# An antibody Fv against a Paucidesulfovibrio Hpt domain-containing protein

Target sequence: MGQRVDFDPDALMQNLEYDRELLCELLQAYVEDAPIRLAALTSSVENDEPGGVVTAAHSLKGMSSVIRVNGLEQQALELEMAGRDGDMDKIRTLFSTFQHDLERVLVQAREYLATN

Starting Fv: VH: EVQLQESGPSLVKPSQTLSLTCSVTGDTIDNQRWSWIRKFPGNKLEYMGYIYGSLLTKYHPSLKSRISITRDTSKNQHYLQLSSVTTEDTATYYCANLAKNYWGEGTLVTVSA VL: DIVLTQSPATLSVTPGDSVSLSCRASQSVENKLHWYQQKSHESPRLLIKYATTLESGIPSRFSGSGSGTDFTLSINSVETEDFGMYFCQQRAKSPATFGGGTKLEIK

Modelled complex:
Amino acid sequence: MGQRVDFDPDALMQNLEYDRELLCELLQAYVEDAPIRLAALTSSVENDEPGGVVTAAHSLKGMSSVIRVNGLEQQALELEMAGRDGDMDKIRTLFSTFQHDLERVLVQAREYLATN
Amino acid sequence: EVQLQESGPSLVKPSQTLSLTCSVTGDTIDNQRWSWIRKFPGNKLEYMGYIYGSLLTKYHPSLKSRISITRDTSKNQHYLQLSSVTTEDTATYYCANLAKNYWGEGTLVTVSA
Amino acid sequence: DIVLTQSPATLSVTPGDSVSLSCRASQSVENKLHWYQQKSHESPRLLIKYATTLESGIPSRFSGSGSGTDFTLSINSVETEDFGMYFCQQRAKSPATFGGGTKLEIK
């Protein structure tokens, strides 16, 4: 079964060659922008708009990649693909898990910023 | 082997926008810090700013109103635009990834009437 | 901005001499101080990263020391290819800044 999706600051620091200033700048941008994209995704799911799902999921995939949360990146890819297929039943199934995991990662990112 | 190549005009008139391209081969521009640095006559170096992925750009405060760094991942290029140039912007411009020690060859841009 | 003050501005030496170049930061940059060499018409060449770590491919006659605010680049037995400009750079605090440089020239 898949692993719990969490933000891993130590792993990200390793990838950034221990540049803490860059890490905090990336996380600040993430916590500011990801909720906006999640709201757009949520609206597209609620309104049965698979084209909107493609657009929002594509953006969230890129943002998840930047902060190296592979689980969210993979979930966003699956949402993007389901949106291209117009498969709203699959989109709704994928969305519930994605929303929960993204909101948890946002909490973790905000907690990191508050203590660093 | 990774190579960075700056391209763009060598002469720009005052008040125009300076536009440069950095073409990267041998590595992806995604999820790495791609910087612009310039060297003035008299050997003064200035870190101008950077772009990181789709998420972050950062600019030197003195340039913030005039500078834009953007990217095109499909072409594996990143770009510098500097608006409202004056003769004080005459410099050799470098693109770089400092963390990986990648530098372009540099391109001299002269701002002159 | 963190100001990096390099001294001397010019250092005239004979090949074979050993030299030290100074870089002083206006506030602590920890170990996040890097040294570059730049010859005419070339891009900067990284010599020392994180104050003391020799970059791969750089001759062992180069070394770096210091932390916090006071840093030194040392060249043991200068060779003819070593003449040129030397810059320190900090990446501890945004914006990253460079020192004004030291010109190493033949006496």

The site is mostly helical. It combines nonpolar residues (Leu16, Leu22, Leu26, Ala29, Val66) with acidic ones (Glu17, Asp19, Glu21, Glu25). Numbering runs sequentially along each chain. Antibody residues are marked VH or VL, and unmarked residues belong to the target.

All structures and outcomes here come from a model, not from experiment. Each trial mutates the template, meaning the best design so far.

## CDR-H2 and its neighbours

Q: What does VH N31D+Y52S do to the starting design?

A: Predicted binding is weaker, and the variant has no reliable pose. In the template, VH Asn31 hydrogen-bonds to Ser65 and touches Val66, while VH Tyr52 rests on Leu16, Leu22, Leu26 and Val66. Serine is probably too small to cover that patch, though the new aspartate may also matter.

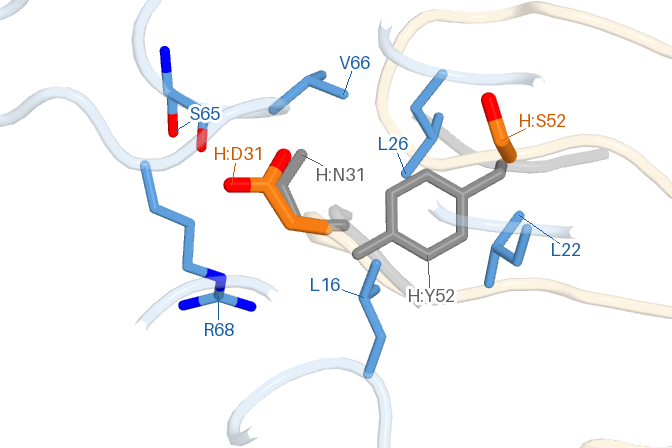
VH N31D+Y52S overlaid on the template's pose near Leu16, Leu22, Leu26, Ser65 and Val66, with old side chains gray, new ones orange and target residues blue. Here and below, any dashes link polar atoms that lie close in one sampled model; the text follows the consensus of the predictions, so the two can differ.

Q: How does VH Y50R + VL S94D fare?

A: It scores below the template and cannot be placed with confidence. VH Tyr50 lies against Leu22, a poor partner for a charged group. The VL Ser94 backbone hydrogen-bonds to Glu21, which could repel an aspartate. Either mutation might be responsible.

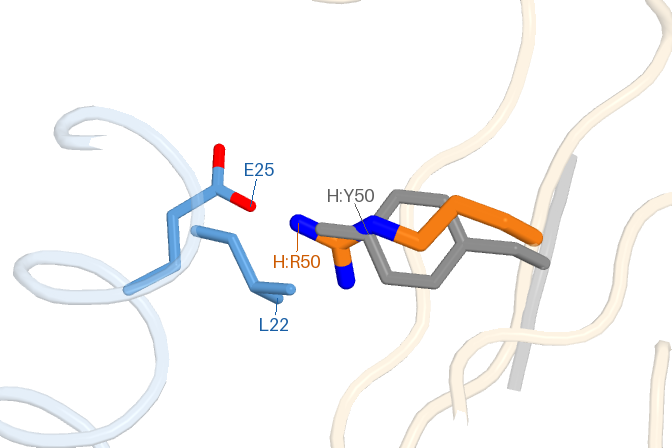
VH Y50R overlaid on the template's pose beside Leu22 and Glu25.

Q: What follows from VH Y50H+L55W?

A: Predicted binding is about the same, so the template stays. VH His50 trades the tyrosine's Leu22 contact for packing and a hydrogen bond with Glu25. VH Trp55 keeps the leucine's partners, Ala29 and Val66, adds Tyr30 and Met63, and hydrogen-bonds to Asp33.

The pose also shifts. VH Ala99 meets Asp19, VH Lys100 pairs with Glu17, and VL Arg91 touches Glu21. However, VH Asn31 loses its bond to Ser65 and VH Lys58 its salt bridge to Glu25, so gains and losses appear to cancel.

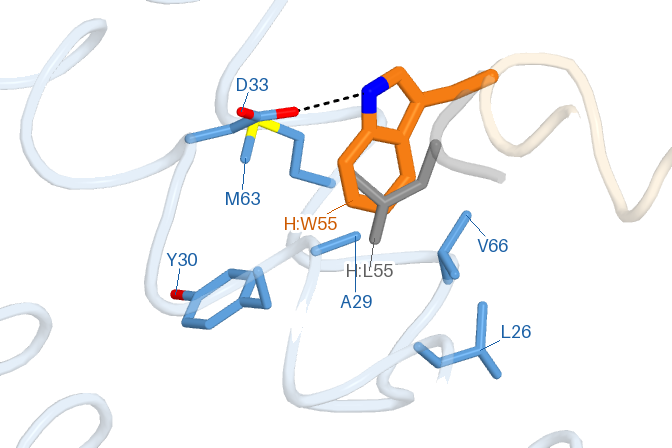
VH L55W among Ala29, Tyr30, Asp33, Met63 and Val66.

Q: What is the effect of VH Y50I+L56D?

A: The pair is predicted to diminish binding, and no dependable pose emerges. VH Leu56 normally sits against Glu25 and Leu26, where aspartate would bring like charges together and remove nonpolar surface. Losing the VH Tyr50 ring beside Leu22 could contribute too.

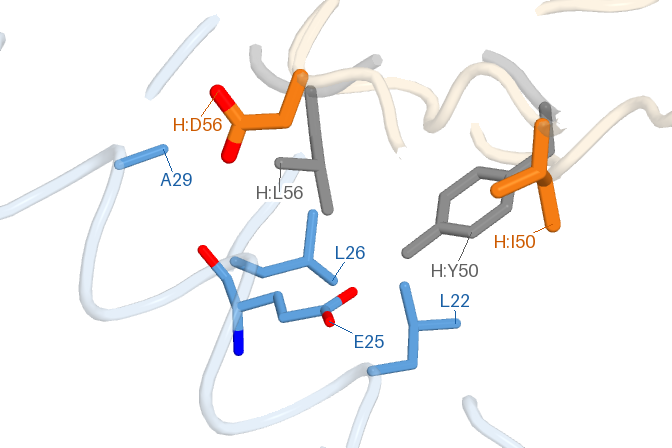
VH Y50I+L56D overlaid on the template's pose near Leu22, Glu25 and Leu26.

Q: How does VH Y52N + VL S94D compare?

A: It is inferior by the score, with an uncertain pose. A small polar amide replaces the ring on the leucine-rich patch, and an acid again lands near Glu21. Both are plausible mismatches, but this trial cannot separate them.

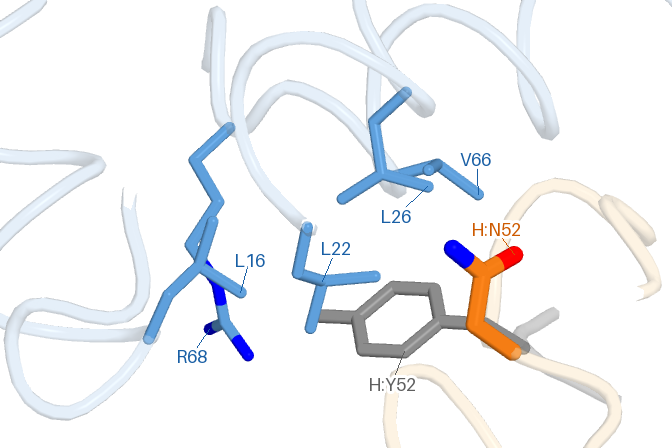
VH Y52N overlaid on the template's pose by Leu16, Leu22, Leu26 and Val66.

Q: What happens with VH Y52P alone?

A: The modelled interaction gets weaker and the pose becomes unreliable. This single mutation shows that VH position 52 matters in itself. Proline lacks the reach to span Leu16, Leu22, Leu26 and Val66, and it may also distort the loop.

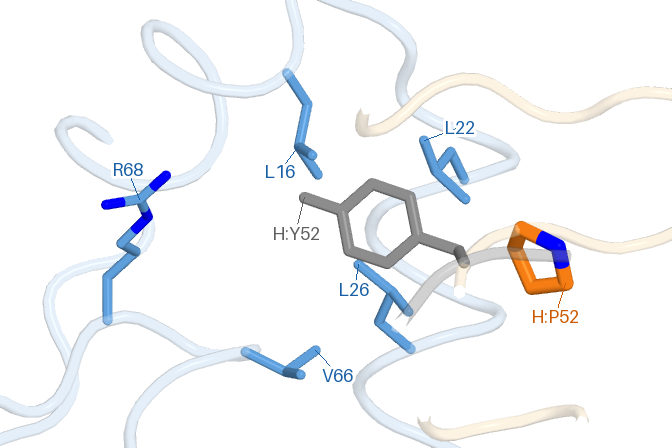
VH Y52P with Leu16, Leu22, Leu26 and Val66.

Q: What does VH L55M do?

A: It scores level with the template and is not kept. The flexible methionine retains Ala29 and Val66 and also reaches Tyr30 and Met63. As with tryptophan, touching more residues here brings no clear predicted advantage.

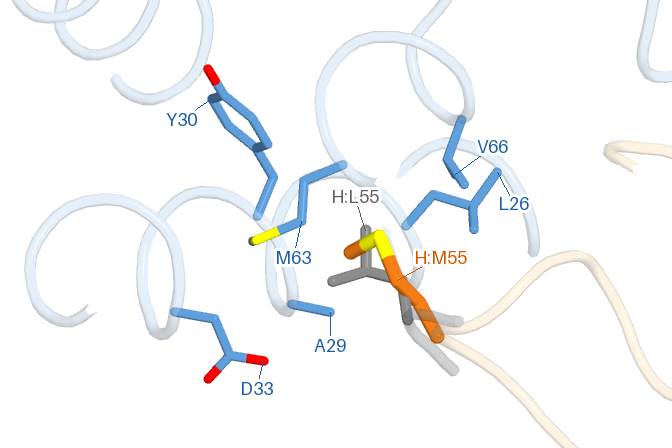
VH L55M beside Ala29, Tyr30, Met63 and Val66.

Q: How does VH Y52F+S54A fare?

A: Predicted binding is stronger, and this becomes the template. VH Phe52 keeps all the tyrosine's packing partners. VH Ser54 only grazed Gly62 and Val66, whereas alanine settles against Gly62. Each mutation removes a hydroxyl, which may suit this largely nonpolar surface, but neither can be credited alone.

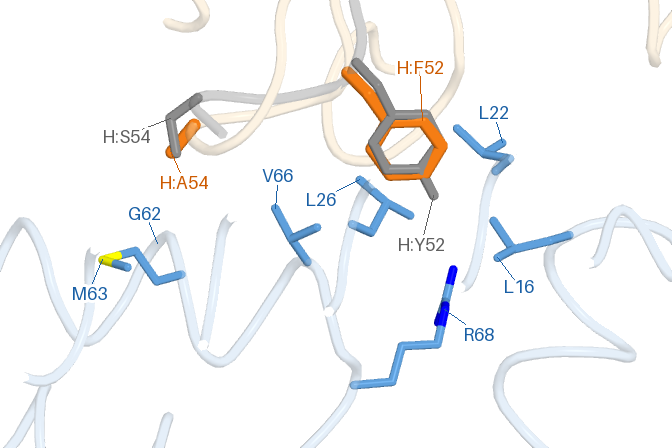
VH Y52F+S54A with Leu16, Leu22, Leu26, Gly62 and Val66.

## CDR-L3 and CDR-H3

Q: What is the effect of VL P95I+A96F?

A: The variant scores above the template, and both mutations are carried forward. Neither position touches the target consistently before or after, so contacts do not explain the gain. An effect on loop shape or VH–VL packing is possible.

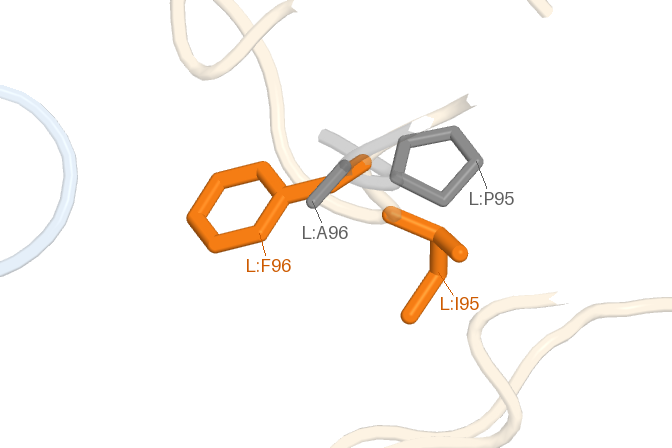
VL P95I+A96F, with no target residue near enough to draw.

Q: What happens with VH A99N?

A: It is predicted to boost binding and joins the template. In the preceding design, VH Ala99 only brushes Glu17. Asparagine hydrogen-bonds to Asp19, the loop residue that VH Arg33 also engages. An amide donor suits a carboxylate, so this bond is the likely source of the gain.

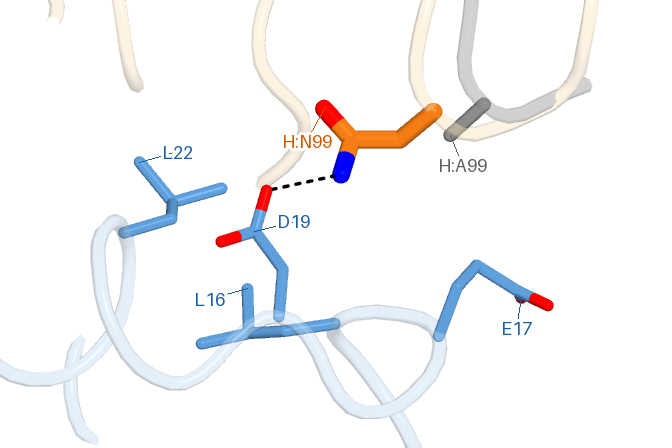
VH A99N near Glu17 and Asp19.

Q: How does VH N99A + VL A92F compare?

A: The modelled interaction gets weaker, so the template stands. VH Ala99 gives up the Asp19 bond and again just skims Glu17. VL Phe92, like the alanine it replaces, hardly reaches Glu21. VH Lys58 gains packing on Glu25 and VL Ser94 a backbone bond to Glu21, but these evidently do not compensate. Given the previous trial, losing the asparagine is the likelier cause.

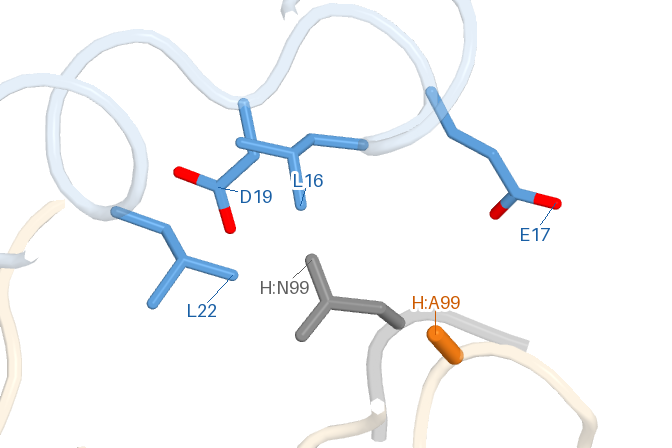
VH N99A near Glu17 and Asp19.

## VH positions 50 to 56

Q: What does VH Y50Q+L55I do?

A: It scores far below the template, without a trustworthy pose. In the current template, VH Tyr50 hydrogen-bonds to Glu25, and VH Leu55 nestles among Leu26, Ala29, Tyr30, Met63 and Val66. Glutamine may not reproduce the tyrosine's geometry, and isoleucine's branch near the backbone may fit poorly. Their separate effects are unknown.

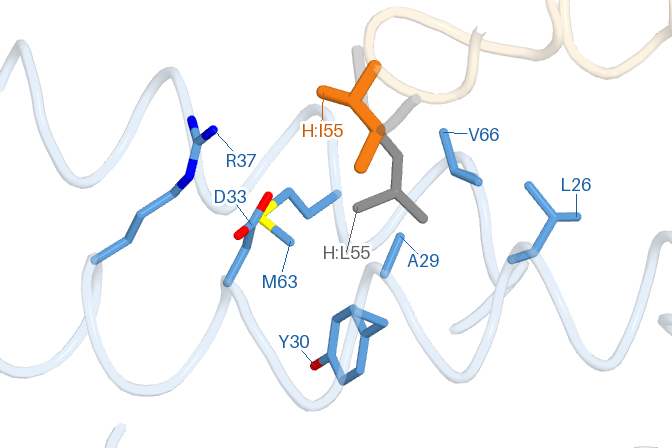
VH L55I among Leu26, Ala29, Tyr30, Met63 and Val66.

Q: What follows from VH L56P?

A: Predicted binding is much weaker. The leucine's contacts with Glu25 and Leu26 give way to a proline contact with Asp33, and neighbouring VH Leu55 loses Tyr30. Proline probably reshapes the loop, so the cost spreads beyond its own position.

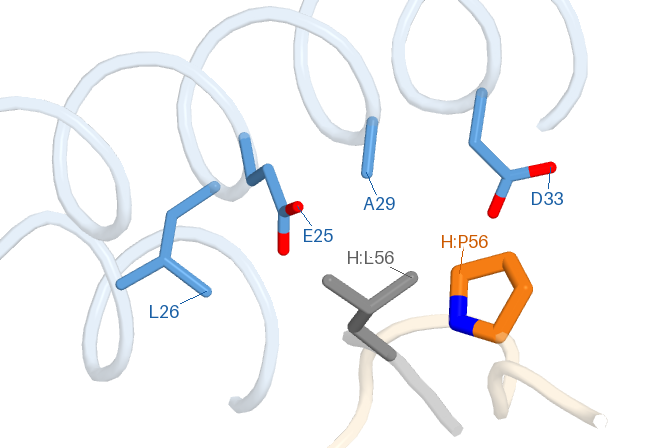
VH L56P with Glu25, Leu26 and Asp33.

Q: How does VH F52L+L56Y fare?

A: It is far inferior by the score, and the model cannot settle on a pose. Leucine may underfill the space VH Phe52 occupies among Leu16, Leu22, Leu26 and Val66, while tyrosine may crowd Glu25 and Leu26. Hydrophobic character alone does not seem sufficient.

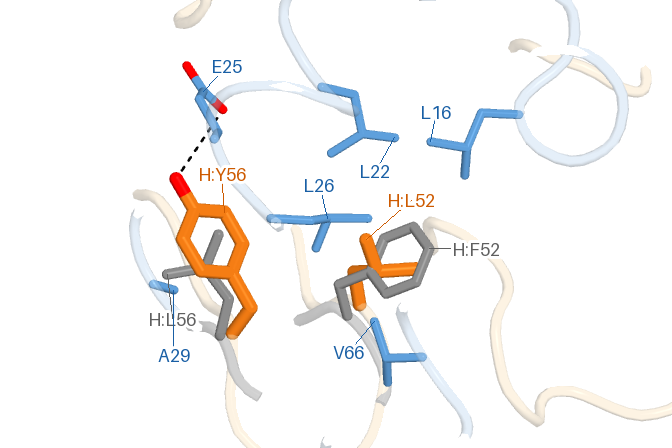
VH F52L+L56Y near Leu16, Leu22, Glu25, Leu26 and Val66.

Q: What is the effect of VH Y50D+L56F?

A: It is predicted to diminish binding greatly, leaving no convincing pose. Aspartate replaces a hydrogen-bond donor to Glu25 with a like charge. Phenylalanine may be too bulky where VH Leu56 meets Glu25 and Leu26. Either could account for the loss.

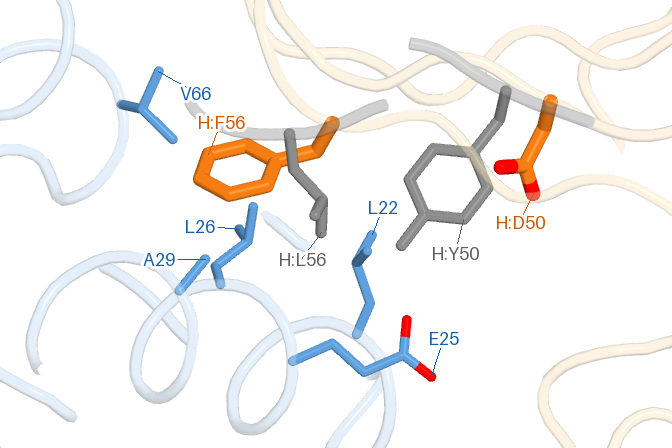
VH Y50D+L56F beside Leu22, Glu25 and Leu26.

## The whole interface

The best design carries VH Y52F+S54A+A99N and VL P95I+A96F. It scores far above the starting design, and its interface is predicted with confidence.

Its sequence: VH: EVQLQESGPSLVKPSQTLSLTCSVTGDTIDNQRWSWIRKFPGNKLEYMGYIFGALLTKYHPSLKSRISITRDTSKNQHYLQLSSVTTEDTATYYCANLNKNYWGEGTLVTVSA VL: DIVLTQSPATLSVTPGDSVSLSCRASQSVENKLHWYQQKSHESPRLLIKYATTLESGIPSRFSGSGSGTDFTLSINSVETEDFGMYFCQQRAKSIFTFGGGTKLEIK

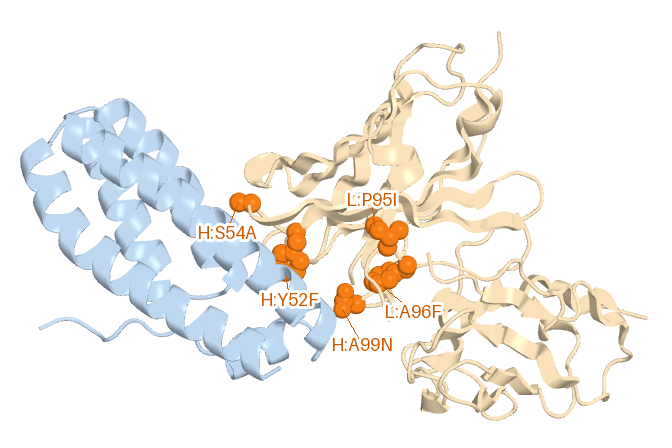
The final complex, with the target pale blue, the Fv pale orange and side chains that differ from the start as orange spheres.

The predictions favor a nonpolar CDR-H2 core: an aromatic ring at VH 52 over Leu16, Leu22, Leu26 and Val66, a small residue at VH 54 against Gly62, and leucines at VH 55 and 56. Methionine is tolerated at VH 55, as is tryptophan alongside VH His50.

Around that core, they favor donors and positive charges facing the target's acids. VH Arg33 and Asn99 engage Asp19, VH Tyr50, VH Lys58 and VL Ser94 engage Glu25, and VL Lys32 pairs with Glu21. VH Asn31 adds hydrogen bonds to Ser65. The VL Ile95 and Phe96 pair is favored despite having no steady target contact.

The clearest things to avoid are proline at VH 52 or 56 and alanine in place of VH Asn99. Smaller side chains at VH 52, aromatic rings at VH 56 and new acids near Glu21 or Glu25 also look unfavorable, though that evidence comes from paired mutations.